# Shaping a minibinder for a sorbitol transport protein

How does a small helical protein grip a surface where glycine-rich loops, exposed hydrophobic side chains and charges of both signs lie close together? It has to cover the greasy patches without leaving polar groups stranded. That is the problem posed by this site on the IIBC component domain protein of a bacterial glucitol/sorbitol-specific phosphotransferase system (PTS).

Target sequence: MRRIKMYKSIVIHAGSGGWGGPLTILPTETKHKIVSVTGGGIHPVAAKIAEMTGCEAVDGFSTGVPDAEILVAVVDCGGTARCGVYPKKRILTVNVLPVGKTGPLAQYITEDVYVSAVNESCMQEADGNIPAAEPVPVQRAHTSETPKTKA

Starting binder sequence: QSYREFIEEVMRRVRADEMSLEDMVQALRDLEREVASIPVRELREYQRLVDLMVAEMFRHMLRKGMPNEDFSRVGRAHDMVKLAVKRRLAAQ

Backbone model:
């Protein structure tokens, strides 16, 4: 019997002084973990993403999450190598600091995988008239676009 | 400041291709343990130097074509230093 979990998709834009995005966050049965790697627990931005999508927020310092399950990683990177670790794996990355394409992994920091200067006002629900099945440029294709297509 | 000399030597060894992945990870674990003994007024400089060292490590790992798993290991060890410094500063 299939789990019936209704996720919502959102769009995240760069905040003031930010770079990258917009990112479309499309939860699936496999990818629905919002991993906060900012230290000090779950960052408010990660919590807001989880609230809006219905996904689970996870403190990445206390719980290991397999890469295949990570929908988005929320980081507080000031321009170090850490800004590009998740982009290198093509995992959607939200940086709460206003840092653009920089650091030793900058080649992997692209507008289709990374967005910065994000706060809670940078997010909105994806509109129901999004063209059918537009491929998410930074993620593997999925079989459903919104909570299990039931939406 | 003995941590500065240590970090500079690690960066030299990294540039000279004298450090394995395990050596790089261990250097970060050592630096994580030393956070407890760093004077508070030096914690921000300590973190800045560790960040520079890790940037050098990642440039080296890119040149060597190392796999994503190796970047994640160094990145996680770096995160543990950052967390230790954050906890020290928050206790002020």
């Amino acid at each position: 019997m299939r789990r019936i979990k209704m996720y919502k998709s959102i769009v995240i834009h760069a905040g003031s002084g930010g770079w990258g995005g917009p990112l479309t966050i499309l939860p699936t049965e496999t990818k629905h973990k919002i991993v906060s790697v900012t230290g000090g627990g779950i960052h408010p931005v990660a919590a807001k993403i989880a609230e809006m999508t219905g996904c689970e927020a996870v403190d990445g310092f206390s719980t290991g999450v397999p890469d295949a399950e990570i929908l988005v990683a929320v980081v507080d990177c000031g321009g170090t190598a850490r800004c590009g670790v998740y982009p290198k794996k093509r995992i959607l990355t939200v940086n709460v600091l206003p840092v653009g394409k920089t650091g030793p992994l900058a080649q992997y920091i692209t507008e289709d995988v990374y967005v910065s200067a994000v706060n809670e006002s940078c997010m909105q629900e994806a509109d129901g008239n999004i063209p059918a099945a537009e491929p998410v440029p930074v993620q593997r294709a999925h079989t459903s676009e919104t909570p299990k297509t039931k939406a | 400041q003995s941590y500065r000399e240590f970090i500079e030597e690690v960066m030299r060894r990294v540039r000279a291709d004298e450090m394995s992945l395990e050596d790089m990870v261990q250097a970060l674990r050592d630096l994580e343990r030393e956070v407890a003994s760093i004077p508070v007024r030096e914690l921000r400089e300590y973190q800045r130097l560790v960040d520079l060292m890790v940037a050098e490590m990642f440039r080296h790992m890119l040149r060597k074509g190392m796999p994503n798993e190796d970047f994640s290991r160094v990145g996680r060890a770096h995160d543990m230093v950052k967390l230790a410094v954050k906890r020290r500063l928050a206790a002020q």

The 92-residue binder meets the target with its third and fourth helices. Each new design mutates the working design, meaning the best one so far. All structures and binding outcomes here are computational estimates, and none has been measured.

## 1. N68Q/L83Q

N68Q/L83Q, both in helix 4, gives a far poorer predicted binder. In the starting design, binder Asn68 hydrogen-bonds to target Lys88 and rests against Lys89, while binder Leu83 lies on target Phe61. The mutant has no reliably placed complex. Lengthening one amide and making a hydrophobic contact polar could each be costly.

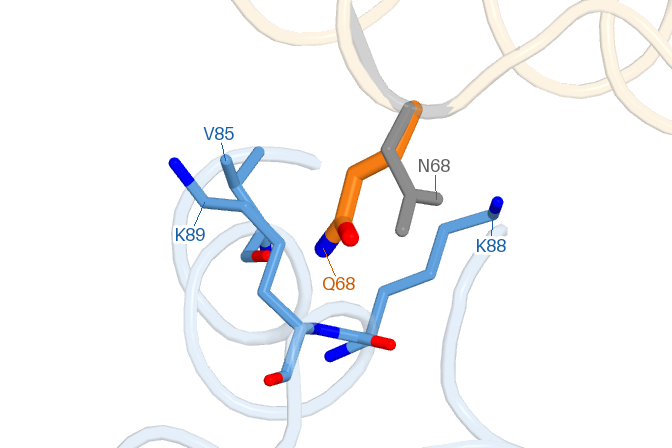
N68Q overlaid on the earlier pose near target Val85, Lys88 and Lys89, with the old side chain gray, the new one orange and target residues blue. Here and below, any dashes link polar atoms that lie close in one sampled model; some don't hold up in repeat predictions, and the text doesn't count them.

## 2. N68L/L83Y

At the same positions, N68L/L83Y is far inferior by the score, and its binding geometry is uncertain. Leucine cannot make the hydrogen bond to target Lys88, and tyrosine may be too bulky beside target Phe61. The starting sequence remains the working design.

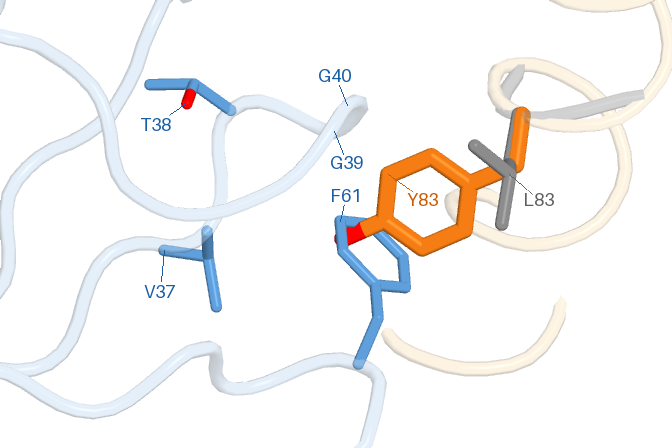
L83Y overlaid on the earlier pose, with target Val37, Thr38, Gly39, Gly40 and Phe61.

## 3. D51T

The single mutation D51T makes a much poorer predicted binder. Binder Asp51, in helix 3, sits against target Thr80, but the threonine version cannot be positioned with confidence. Threonine removes a negative charge and branches close to the backbone, which helices tend to disfavor. Either could matter.

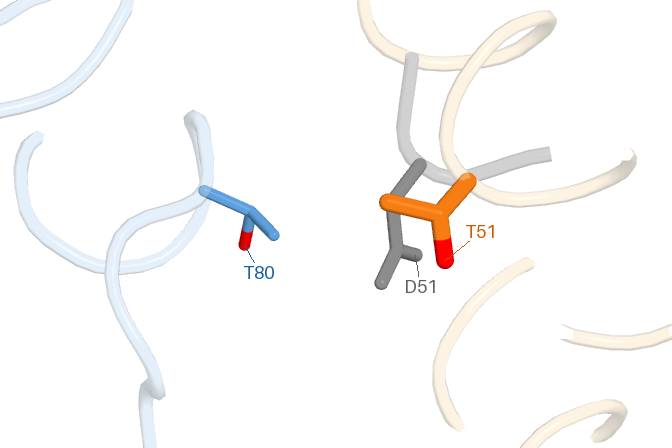
D51T beside target Thr80.

## 4. L62F/F71L

With L62F/F71L, the design is greatly inferior by the score. Binder Leu62 in helix 3 normally touches target Leu105 and Tyr108, and binder Phe71 in helix 4 touches target Lys88 and Leu105. Swapping them leaves no dependable pose. The binder's composition is unchanged, so the placement of ring and branched chain probably matters more than total hydrophobicity.

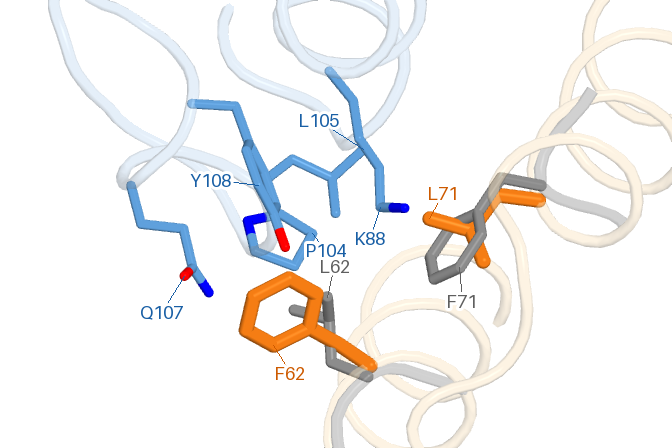
L62F/F71L overlaid on the earlier pose, with target Lys88, Pro104, Leu105, Gln107 and Tyr108.

## 5. S72W/H78Y

S72W/H78Y yields a far poorer predicted binder. On helix 4, binder Ser72 hydrogen-bonds to target Lys89, while binder His78 only grazes target Thr80 and Arg82. The larger aromatic replacements may crowd these polar surroundings, though the modelled complex is too uncertain to show it.

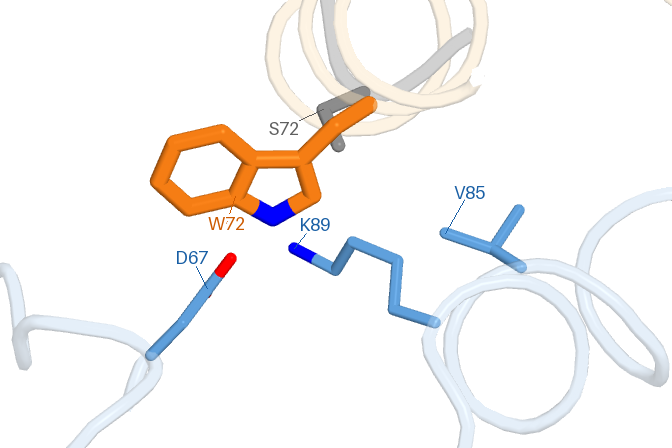
S72W with target Asp67, Val85 and Lys89.

## 6. A55F/F58Y

The helix 3 pair A55F/F58Y is far inferior by the score. Beforehand, binder Ala55 meets target Pro104, and binder Phe58 nestles among target Ala81, Val85, Pro104 and Leu105. Afterward, no clear binding mode emerges. A ring replacing a methyl group may not fit, and a hydroxyl is costly to bury among hydrophobic neighbors.

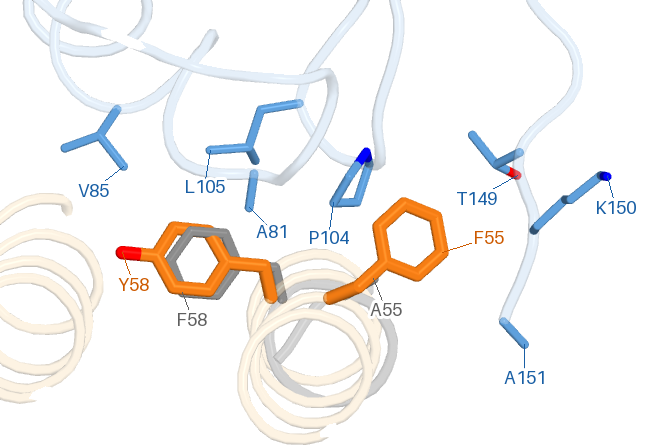
A55F/F58Y with target residues including Ala81, Val85, Pro104 and Leu105.

## 7. N68S/R76I

N68S/R76I is a much poorer predicted binder, so the starting sequence still stands. Both original helix 4 residues make hydrogen bonds: Asn68 to target Lys88, and Arg76 to the backbone of target Gly60. Serine has less reach, and isoleucine's side chain cannot hydrogen-bond. Both links may suffer, but the mutant's contacts cannot be reliably assigned.

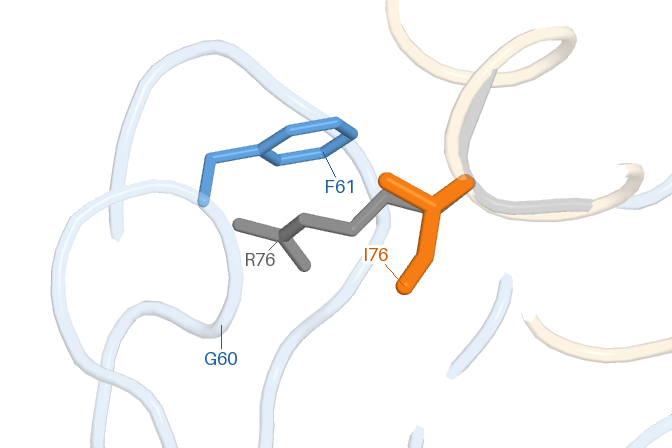
R76I overlaid on the earlier pose, with target Gly60 and Phe61.

## 8. D51E

D51E gives a better predicted binder and becomes the working design. Where binder Asp51 rested on target Thr80, Glu51 only brushes Thr80 and Ala81. New contacts appear elsewhere, between binder Val54 and target Ala81 and between binder Leu83 and target Gly39.

Glutamate's own contacts do not explain the gain. Unlike threonine, it keeps the charge and suits a helix well, which may help the binder settle against the target.

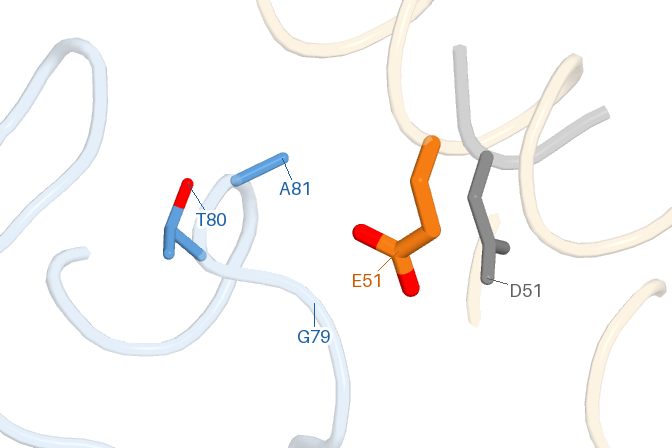
D51E with target Gly79, Thr80 and Ala81.

## 9. G75A/K82H

G75A/K82H is superior by the score, and both helix 4 mutations are carried forward. Binder Gly75 hardly reached target Arg82, whereas Ala75 sets its methyl group against target Val85. Binder Lys82 made a salt bridge and a backbone hydrogen bond with target Asp76, but held its positive charge near target Arg82. Binder His82 hydrogen-bonds to that aspartate and still leans on the arginine.

Added packing, a steadier helix or reduced repulsion could each contribute. The gain comes despite lost packing of binder Val54 against target Ala81 and of binder Asp79 against target Arg82.

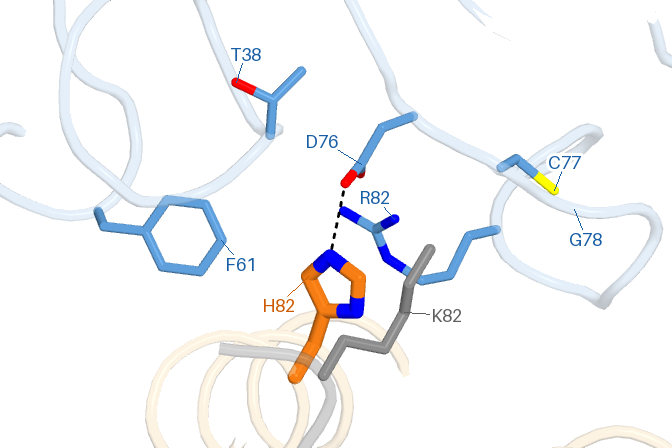
K82H with target residues including Thr38, Phe61, Asp76 and Arg82.

## 10. L62G/S72R

L62G/S72R produces a far poorer predicted binder with no trustworthy pose, and is dropped. Glycine removes the side chain that covered target Leu105 and Tyr108. Arginine puts a positive charge where serine had hydrogen-bonded to target Lys89, itself positive. Lost packing and repulsion are both plausible causes.

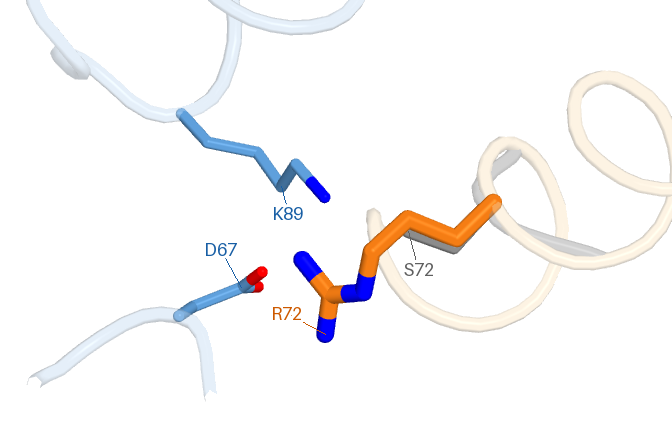
S72R overlaid on the earlier pose, with target Asp67 and Lys89.

## 11. R44N/H82R

R44N/H82R is a better predicted binder and takes over as the working design. Binder position 44, in helix 3, has no consistent target contact before or after. At binder position 82, arginine replaces histidine's hydrogen bond to target Asp76 with a salt bridge, although it lies near the target's own Arg82. Binder Val54 regains target Ala81, and binder Ala55 gains target Thr80 and Ala81.

Lysine also made this salt bridge, so any advantage may lie in arginine's reach and geometry. An indirect contribution from R44N cannot be excluded.

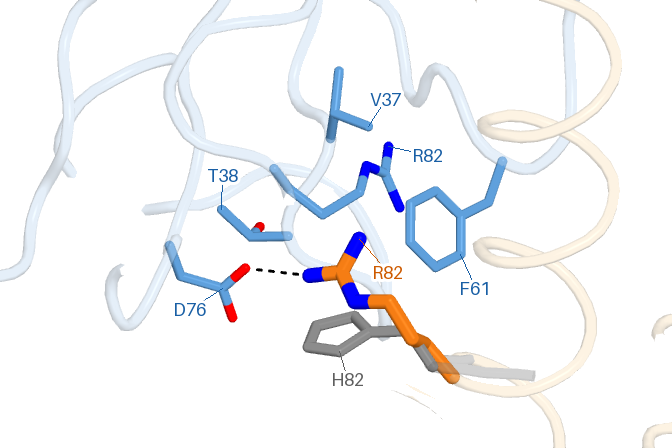
H82R with target Val37, Thr38, Phe61, Asp76 and Arg82.

## 12. F58I

By the score, F58I is far inferior. Binder Phe58 spans target Ala81, Arg82, Val85, Pro104 and Leu105, whereas isoleucine misses Arg82 and Val85. Binder Val54 and Ala55 also lose their newly gained contacts, although binder Asp79 again lies against target Arg82. The broad, flat ring seems to fill this hydrophobic patch in a way that a smaller branched chain cannot.

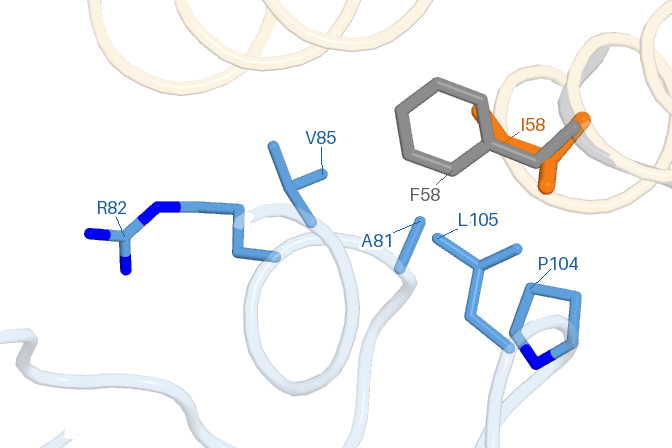
F58I with target Ala81, Arg82, Val85, Pro104 and Leu105.

## 13. L62F

On its own, L62F makes a much poorer predicted binder. Leucine's fit against target Leu105 and Tyr108 gives way to an unresolved binding mode. This mutation could therefore have been enough to spoil design 4, although the background differs. Taken with the glycine in design 10, it suggests a preference for a medium-sized aliphatic side chain.

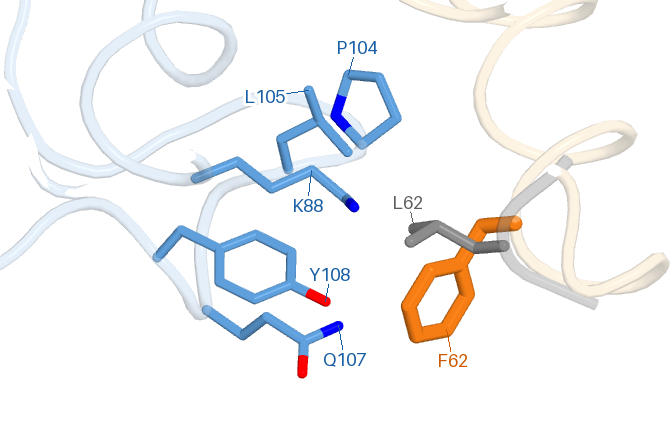
L62F with target Lys88, Pro104, Leu105, Gln107 and Tyr108.

## 14. A55V/D79N

A55V/D79N is far inferior to the working design by the score. Binder Val55 keeps alanine's contacts with target Thr80, Ala81 and Pro104. In helix 4, binder Asn79 still touches target Phe61 but, being neutral, loses aspartate's salt bridge to target Arg82.

That arginine also loses its packing with binder Phe58 and its hydrogen bond with binder His78, while binder Lys86 parts from target Gly39. A weakened network around target Arg82 may explain the drop.

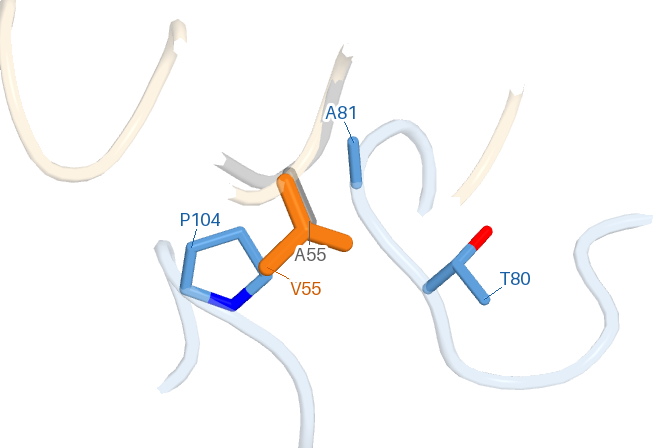
A55V with target Thr80, Ala81 and Pro104.

## 15. A55V

A55V alone gives a poorer predicted binder, though the drop is smaller than with D79N added. Valine keeps target Ala81 and Pro104 but loses Thr80, and binder Arg76 gains a hydrogen bond to the backbone of target Phe61.

The same contacts of binder Phe58, His78 and Lys86 vanish as in design 14, so valine's bulk may shift the wider interface. The extra penalty in that design probably reflects the missing salt bridge.

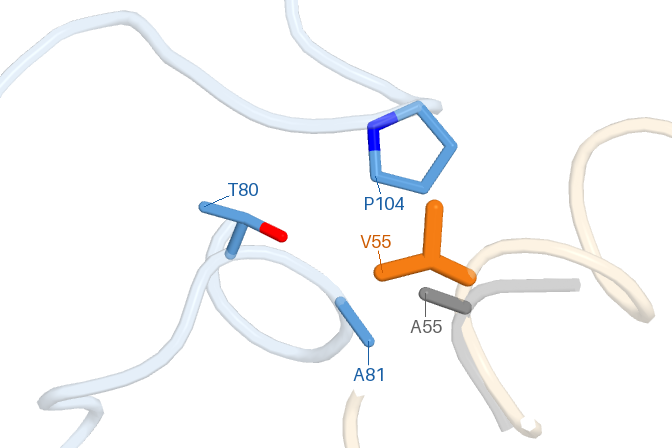
A55V beside target Thr80, Ala81 and Pro104.

## 16. A55H/R82N

A55H/R82N is a far poorer predicted binder and is not kept. Binder His55 touches target Gly103 and Pro104, giving up Thr80 and Ala81. Binder Asn82 loses the salt bridge to target Asp76 and only skims target Arg82, against which binder Phe58 no longer packs. Crowding and the lost charge pair may both contribute.

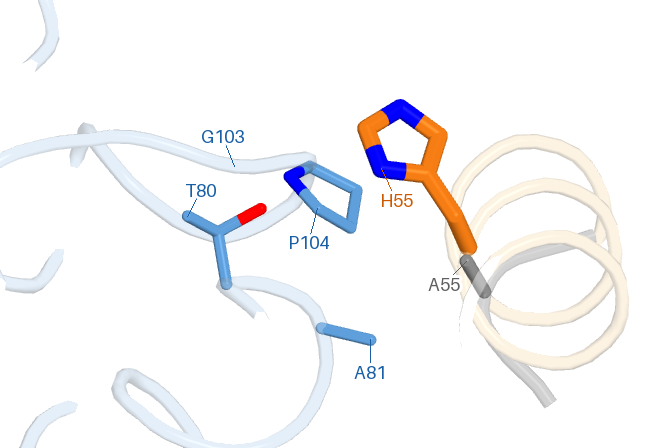
A55H with target Thr80, Ala81, Gly103 and Pro104.

## What this target wants from a binder

The best overall is design 11, which carries R44N/D51E/G75A/K82R relative to the start and is a far better predicted binder.

Final binder sequence: QSYREFIEEVMRRVRADEMSLEDMVQALRDLEREVASIPVRELNEYQRLVELMVAEMFRHMLRKGMPNEDFSRVARAHDMVRLAVKRRLAAQ

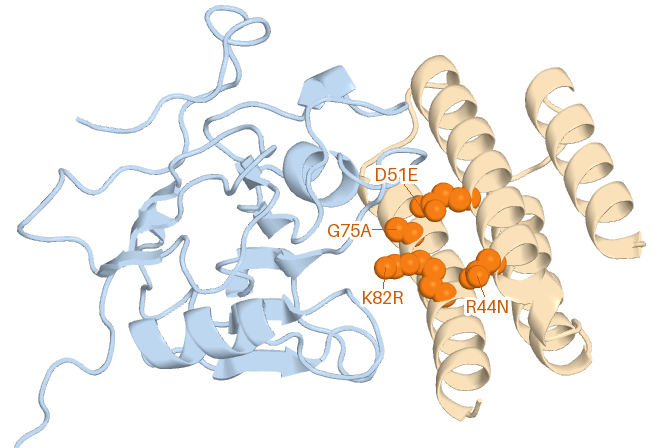
The final complex, with the target pale blue, the binder pale orange and side chains that differ from the start as orange spheres.

On binder helix 3, the predictions favor closely sized hydrophobic residues: Phe58 over target Ala81, Val85, Pro104 and Leu105, Leu62 against target Leu105 and Tyr108, and a small Ala55 beside target Thr80, Ala81 and Pro104. At binder position 51, they prefer glutamate to aspartate. Single mutations support each of these choices.

On binder helix 4, the evidence comes from paired mutations and modelled contacts. Phe71 and Ala75 extend the hydrophobic face, and Leu83 covers target Phe61. Around them, the predictions favor complementary polar groups: binder Asp79 opposite target Arg82, binder Arg82 and Lys86 opposite target Asp76, and the compact, neutral Asn68 and Ser72 hydrogen-bonding to target Lys88 and Lys89.

The predictions argue against threonine at binder position 51, added bulk at 55, loss of the ring at 58 and addition of one at 62. Less directly, they also discourage neutralizing the salt bridges or placing large or positive side chains beside the target's lysines.